# Design review: a minibinder for a Syntrophobacteraceae antibiotic biosynthesis monooxygenase

Target monooxygenase sequence: MIHASLRMKFASNKLAEARKTLCEMVERTRFSQGCLGCNVYQGLLERNVLLFEEWWETQADLERHLRSDPYRHVILVIEMAAECPEIRFSEITHSSGLETLEKTRRSYRELA

Starting binder sequence: GILRRLEALRLEDEEGEIVPVRPEAAILRDMATGQLYLGVRLEADFPRARRRVIVSNPVPIDPDKSDAENLEAVLALLRARAERQGVRILDVN

Predicted starting complex, target first:
Amino acid sequence: MIHASLRMKFASNKLAEARKTLCEMVERTRFSQGCLGCNVYQGLLERNVLLFEEWWETQADLERHLRSDPYRHVILVIEMAAECPEIRFSEITHSSGLETLEKTRRSYRELA
Amino acid sequence: GILRRLEALRLEDEEGEIVPVRPEAAILRDMATGQLYLGVRLEADFPRARRRVIVSNPVPIDPDKSDAENLEAVLALLRARAERQGVRILDVN
């Protein structure tokens, strides 16, 4: 499983267009081959920051997406940013969910 | 229609748990070429396995085919993707 994170900062006069374009890309990306999820978030404290997040089944699925014509819209948003974007691709080989939290809280109580 | 057909689907995991799907469908347009695609996304939760499964794969719409034929083309691809995740798509009907 691959996680893709793209964090961008915008001047105030470009934020609305960047947000609109990324929201449209979320809908398109969610239907892409091998996409497990896609979202965009806006900072609560840094309101000029947008985070574009993607989850992919395989590296090949991600690379196909990055080479796709629709991804050119994300590249245009990167070019609108005030500075070089923070982009990160991470391979997830294992993960856990709520059970980790439940187990940790139970173990703490048992030790106390 | 399309939504009714998709809502009749179920997913089965390797342990034999059968769950309903939450389907989504959309008509997608390639902005460069104008080519239309039928996008289908199936999401399901397996509570016994504590697992969420998502399969998604668009197909180009063939204007010479019916909506049902185009839907079956995308479902064939979704079945292949589901099998790679260790699940099988079942048709209730």

The site centred on the end of a target helix (R28, R30, F31), the following loop (S32 to C35) and the strand residue L36, with acidic E57 and D61 nearby. Binder E24, A26, L28 and R41, all on strands, gathered around target F31. The binder's fifth strand ran along the loop, and its second helix reached the acidic pair.

All structures and outcomes here were computed, and none was measured by experiment. Every replacement was made in the binder.

## Round 1: A26G+R81T

A26G+R81T made for a worse predicted binder than the starting design. Binder A26, on the third strand, had rested against target F31, while R81, on the second helix, had touched target Q33 and formed salt bridges with E57 and D61. The variant could not be placed reliably. Losing either the methyl group or the positive charge may have mattered, and the starting design was kept.

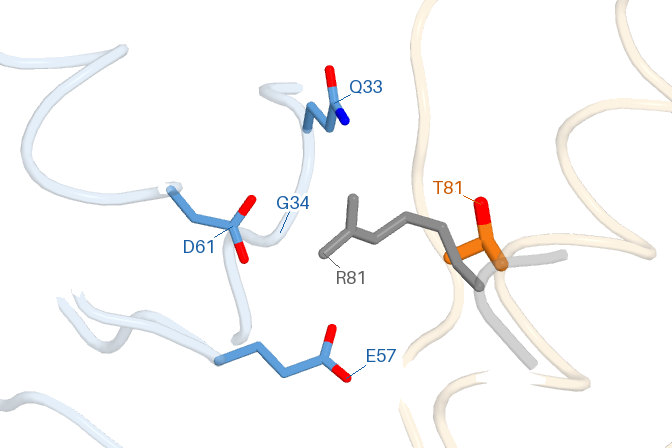
R81T laid onto the earlier pose, with the old side chain gray, the new one orange and target Q33, G34, E57 and D61 blue. In every panel, a dashed line is a polar contact in that particular model; the description keeps to bonds found in a majority of the models.

## Round 2: I54F

Upon I54F, the complex was predicted to form much less readily. Binder I54, on the fifth strand, had made a hydrophobic contact with target L36. Phenylalanine is also hydrophobic, yet it gave no dependable binding mode, suggesting that its larger, rigid ring did not fit there. Isoleucine stayed.

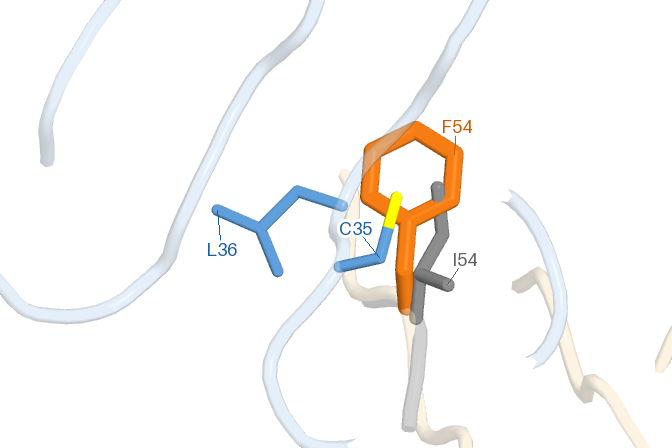
I54F beside target C35 and L36.

## Round 3: R29V

Given R29V, the binder was expected to bind the target worse. Binder R29, on the third strand, had hydrogen-bonded to the backbone of target R28. Valine's short side chain cannot form hydrogen bonds, which may explain why the variant had no well-defined position on the target. It was dropped.

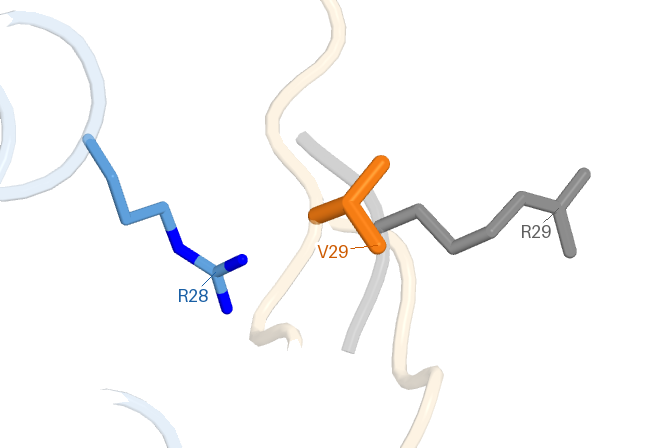
R29V laid onto the earlier pose near target R28.

## Round 4: R81E

R81E severely compromised predicted affinity and was set aside. It put a negative charge where the binder's arginine had paired with target E57 and D61. No trustworthy complex emerged, but exchanging attraction for repulsion at this acidic patch was the likely cause.

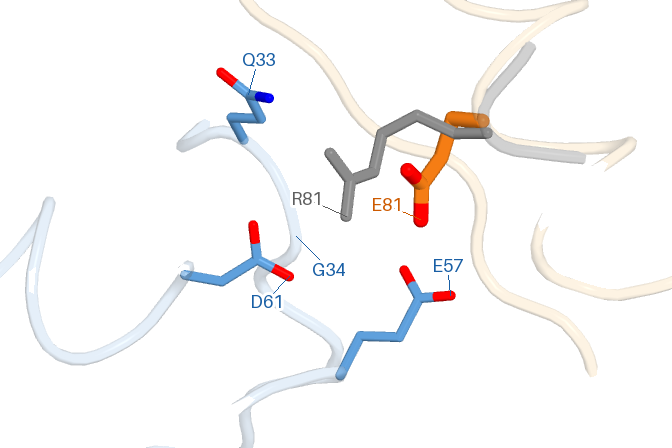
R81E overlaid on the earlier pose, with target Q33, E57 and D61.

## Round 5: P58Q

P58Q made for a far better predicted binder. On the binder's fifth strand, proline had lain against target S32 and Q33, whereas glutamine hydrogen-bonded to the backbone of target F31. Nearby, binder S56 gave up its bonds to the backbone of target R30, F31 and G34 and gained one to C35.

Proline cannot donate a hydrogen bond, so a flexible donor plausibly suited the exposed carbonyls at the end of the target helix better. This became the best design so far.

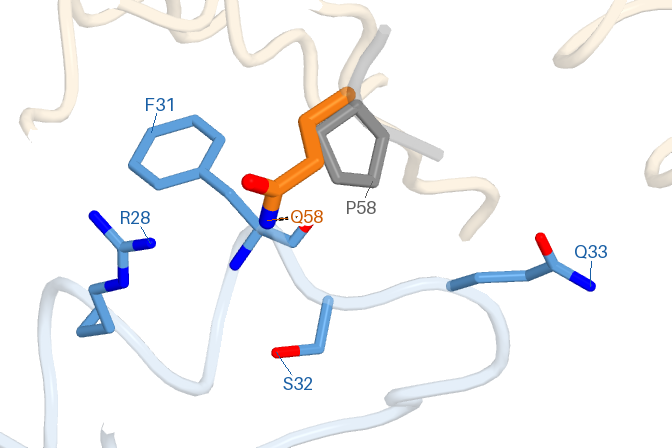
P58Q with target R28, F31, S32 and Q33.

## Round 6: V40I+R81L

With V40I+R81L, the modelled complex formed far less readily than with the best design so far. Binder V40, on the fourth strand, had only grazed target F31, while R81 had bridged to target E57 and D61. Leucine cannot pair with acids, making it the likelier cause, although the variant had no reliable structure and the two effects were not separated. Neither was kept.

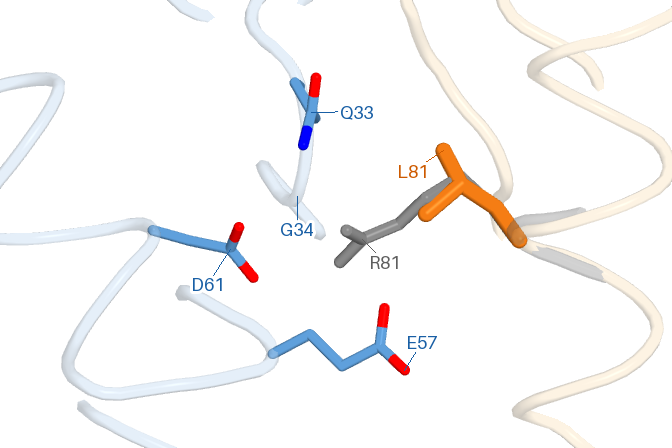
R81L superimposed on the earlier pose, near target Q33, E57 and D61.

## Round 7: Q85P

A binder carrying Q85P was expected to bind far worse. Binder Q85, on the second helix, had leaned on target E57, but proline made no lasting contact. The binder shifted, losing the bond from its S56 to target C35 and the contact of its N57 with target Q33. Proline probably distorted the helix that also carried R81, and it was rejected.

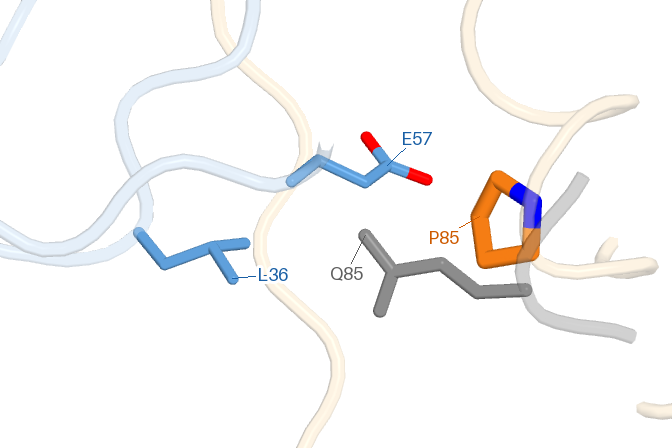
Q85P near target L36 and E57.

## Round 8: L90V

L90V left predicted affinity about the same. Neither side chain at this sixth-strand position was in steady contact with the target, which fitted the neutral result. Binder R81 came near the like-charged target R64 without evident cost. The best design so far kept L90.

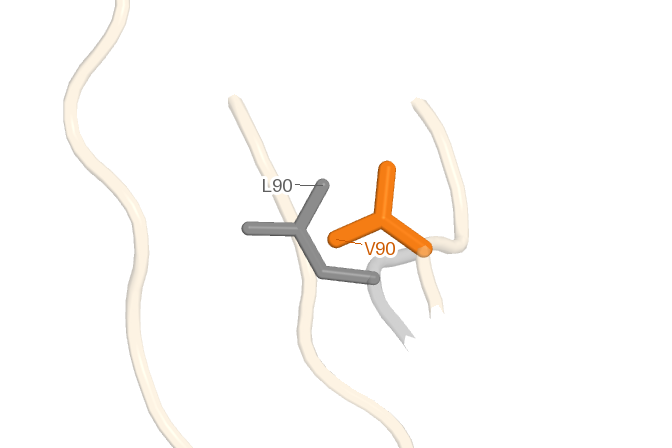
L90V, with no target residue close enough to be drawn.

## Round 9: L28I+R41S

L28I+R41S produced a far worse predicted binder. Binder L28 had contacted target R28 and F31. Binder R41, on the fourth strand, had lain against target R30 and F31 and bonded to the backbone of L36. Serine removed a positive charge beside target R30, but no credible complex remained. Its short reach, isoleucine's different branching, or both may have undone the packing around F31. The pair was discarded.

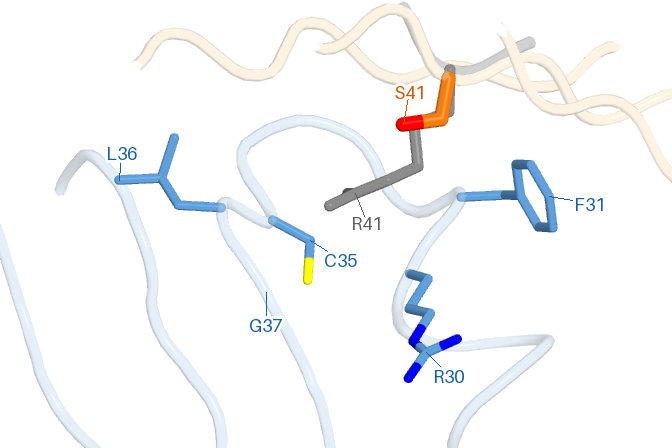
R41S with target R30, F31, C35, L36 and G37.

## Round 10: G39W+R84Y

Upon G39W+R84Y, the complex was computed to form much less readily. Binder G39, on the fourth strand, had just brushed target F31, and R84, on the second helix, had formed a salt bridge with target E57. The variant's placement was uncertain. Tryptophan may have crowded F31, and tyrosine could not supply the lost charge. Neither went forward.

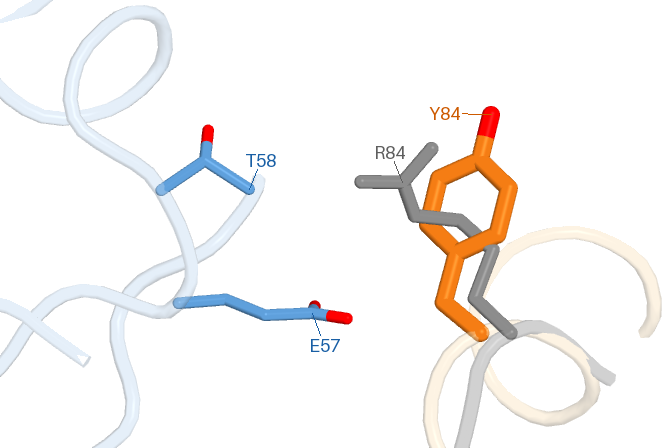
R84Y laid onto the earlier pose beside target E57 and T58.

## Round 11: R41D+S56T

Given R41D+S56T, the binder was predicted to bind far worse. Aspartate might seem a good partner for target R30, but it probably could not reproduce binder R41's packing or its bond to the backbone of target L36. Threonine added bulk where binder S56 had met target F31, S32 and C35. With no dependable model of the complex, the cause stayed unresolved, and both were dropped.

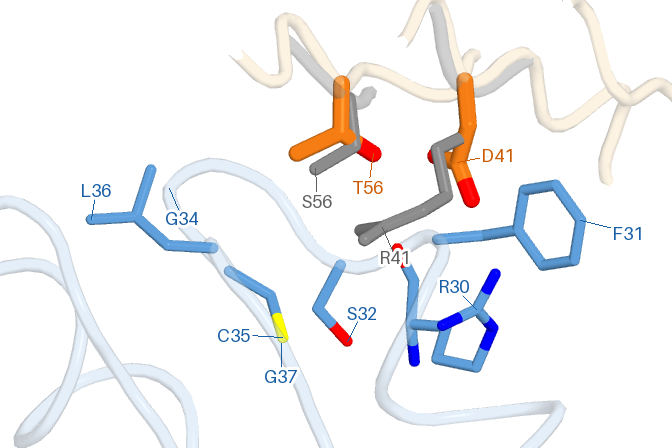
R41D+S56T overlaid on the earlier pose, with target R30, F31, S32, C35 and L36.

## Round 12: P23A+Q85H

P23A+Q85H boosted predicted affinity. Binder position 23, on the third strand, had no stable target contact before or after. At position 85, histidine hydrogen-bonded to target E57, which glutamine had merely touched. Binder R41 gained bonds to the backbone of target R30 and C35, while binder S56 lost its bond to C35 and N57 stopped resting on target Q33.

The new hydrogen bonds offered a plausible explanation, though removing proline from a strand could also have helped. Both replacements were carried forward.

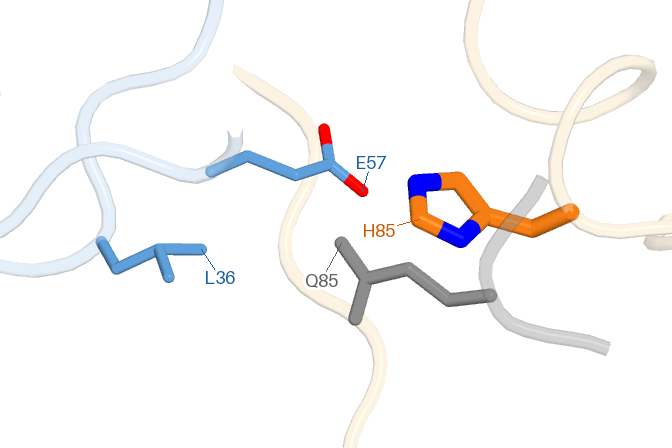
Q85H near target L36 and E57.

## Round 13: A25S+S56A

A25S+S56A made for a better predicted binder. Binder position 25, on the third strand, only skimmed target F31 either way. Alanine at 56 stayed against F31 but gave up serine's bond to the backbone of target S32, and binder R41 lost its packing against target R30. These contacts did not explain the gain. The pair joined the best design so far.

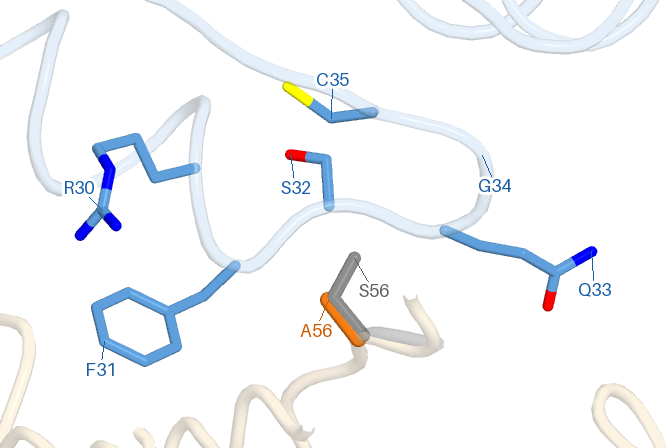
S56A beside target residues R30 through C35.

## Round 14: Q58D+R81Q

With Q58D+R81Q, the complex was expected to form far less readily. By then, binder Q58 was bonding to the backbone of target R28 and F31 and to the R28 side chain. Aspartate is shorter and cannot donate to backbone carbonyls, while glutamine at 81 lacked the charge for salt bridges to target E57 and D61. Either loss could explain why no convincing complex was found. Neither replacement was retained.

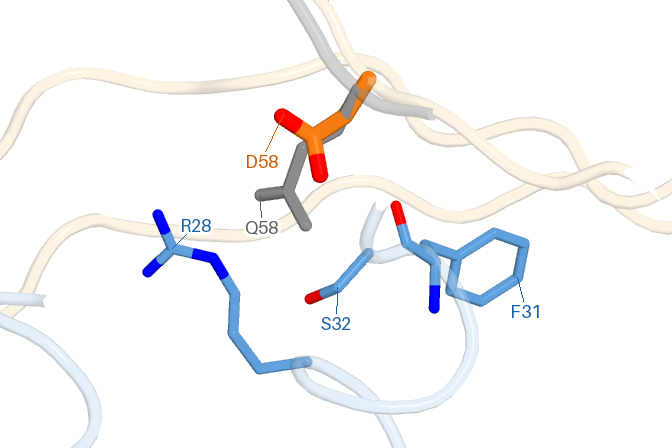
Q58D superimposed on the earlier pose, with target R28, F31 and S32.

## Round 15: N57G+R84T

A binder given N57G+R84T was predicted to bind worse. Binder N57, on the fifth strand, had hydrogen-bonded to target Q33, whereas glycine made a backbone-to-backbone bond with target F31. Threonine at 84 lost a marginal contact with target T58. Binder R81, though unchanged, lost its salt bridges to target E57 and D61, which may have been the greater cost. The pair was set aside.

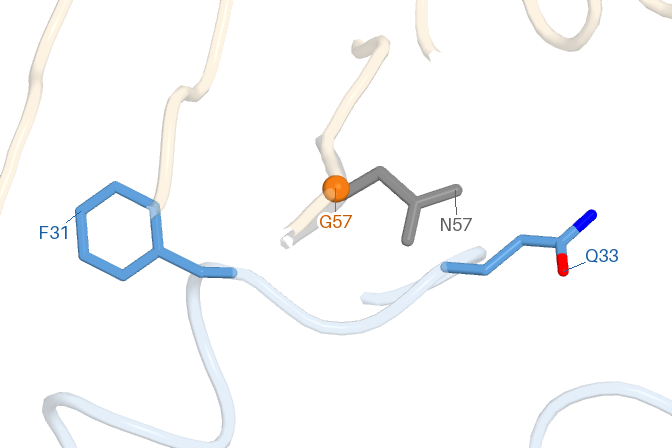
N57G with target F31 and Q33.

## Round 16: A56Y

A56Y sharply compromised predicted affinity. The binder's small alanine had sat directly against target F31, and tyrosine left no reliable bound arrangement. There was probably too little room for a ring between the binder's strand and the target. Alanine stayed.

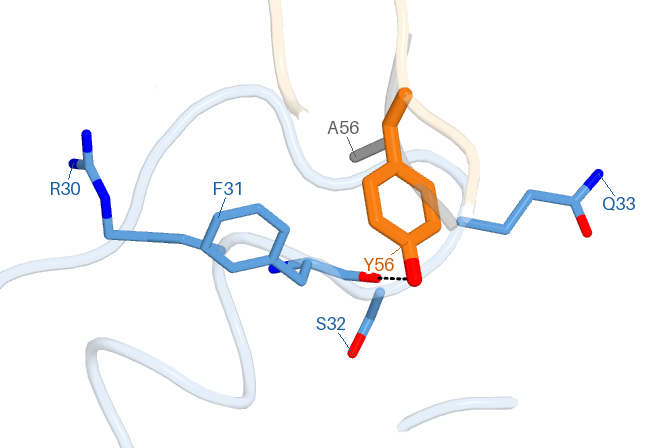
A56Y beside target R30, F31, S32 and Q33.

## Round 17: A56S+N57G

A56S+N57G yielded a worse predicted binder and was not kept. Serine touched target F31 without regaining its earlier hydrogen bonds, and glycine again exchanged the bond to target Q33 for a backbone bond with F31. Binder Q58 lost its own bond to F31, and binder R84 took over R81's salt bridges to target E57 and D61. Both variants containing N57G had thus lost those R81 bridges, hinting that glycine altered how the binder sat, though it was never tested alone.

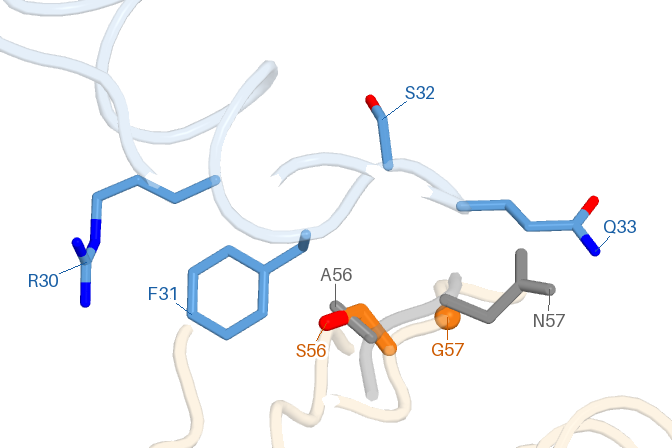
A56S+N57G with target R30, F31, S32 and Q33.

## Round 18: Y37W+G39Y

Upon Y37W+G39Y, the modelled complex formed much less readily. On the binder's fourth strand, Y37 had rested on target R28 and G39 had lain at the edge of target F31. The variant could not be positioned with confidence and was dropped. As in round 10, a ring at 39 may have taken space that F31 needed, but both rounds included a second replacement.

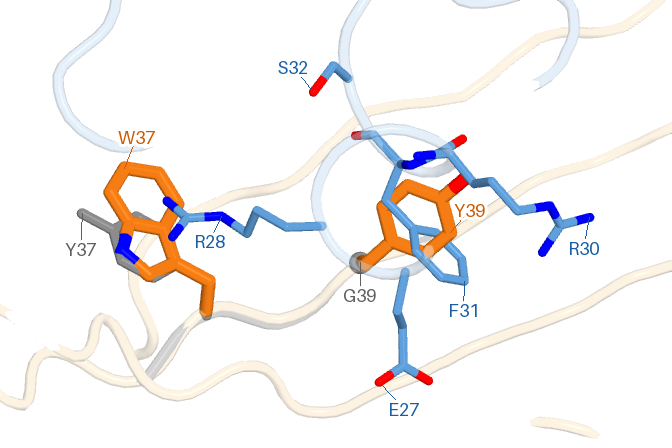
Y37W+G39Y laid onto the earlier pose, with target E27, R28, R30, F31 and S32.

## Round 19: S25I+H85Q

Given S25I+H85Q, the binder was expected to bind worse. Isoleucine at 25 made no more contact with target F31 than serine had, and glutamine at 85 touched target E57 without histidine's hydrogen bond. Binder Q58 lost its packing against target R28 and its bond to that residue's backbone, although binder R41 and N57 regained packing against target R30 and Q33, respectively. The result fitted a useful role for H85 without isolating it. The pair was rejected.

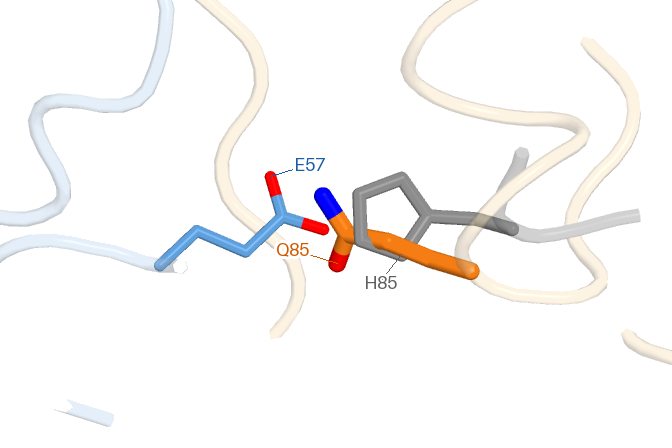
H85Q beside target E57.

## The best design and what the target wanted

The best design overall came from round 13. It carried P23A+A25S+S56A+P58Q+Q85H and was predicted, with a confidently modelled interface, to bind far better than the start.

Final binder sequence: GILRRLEALRLEDEEGEIVPVRAESAILRDMATGQLYLGVRLEADFPRARRRVIVANQVPIDPDKSDAENLEAVLALLRARAERHGVRILDVN

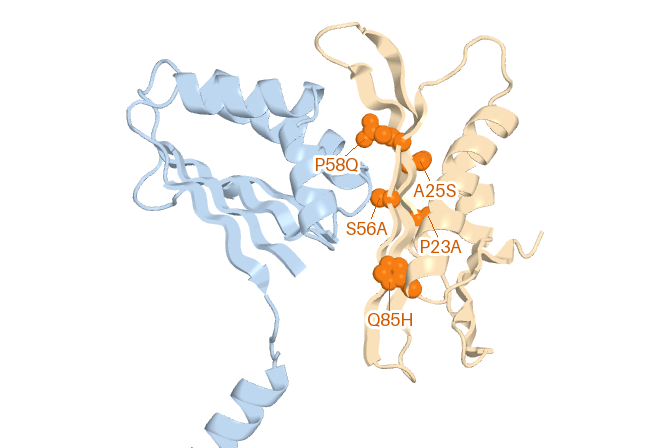
The whole final complex, with the target pale blue, the binder pale orange and the side chains that differ from the start as orange spheres.

The predictions favored a close fit around target F31, supplied by binder E24, A26, L28, R41 and A56, with small residues at 39 and 56. Binder E24 also paired with target R30. Around this core, binder I54 met target L36, binder Y37 met target R28, and binder M31 met target E24 and H73.

They also favored long hydrogen-bond donors facing the target's backbone: arginine at binder position 41, despite the nearby positive charge, and glutamine at 58, the only gain traced to a single replacement. Target Q33 and the acidic E57 and D61 were best served by binder N57, a positive R81 and a hydrogen-bonding H85.

The predictions argued most directly against aromatic rings at binder positions 54 and 56, an acid at 81, proline at 85 and valine at 29. On the weaker evidence of paired replacements, they also disfavored bulk at 39, short side chains at 41, glycine at 57, aspartate at 58 and neutral residues at 81.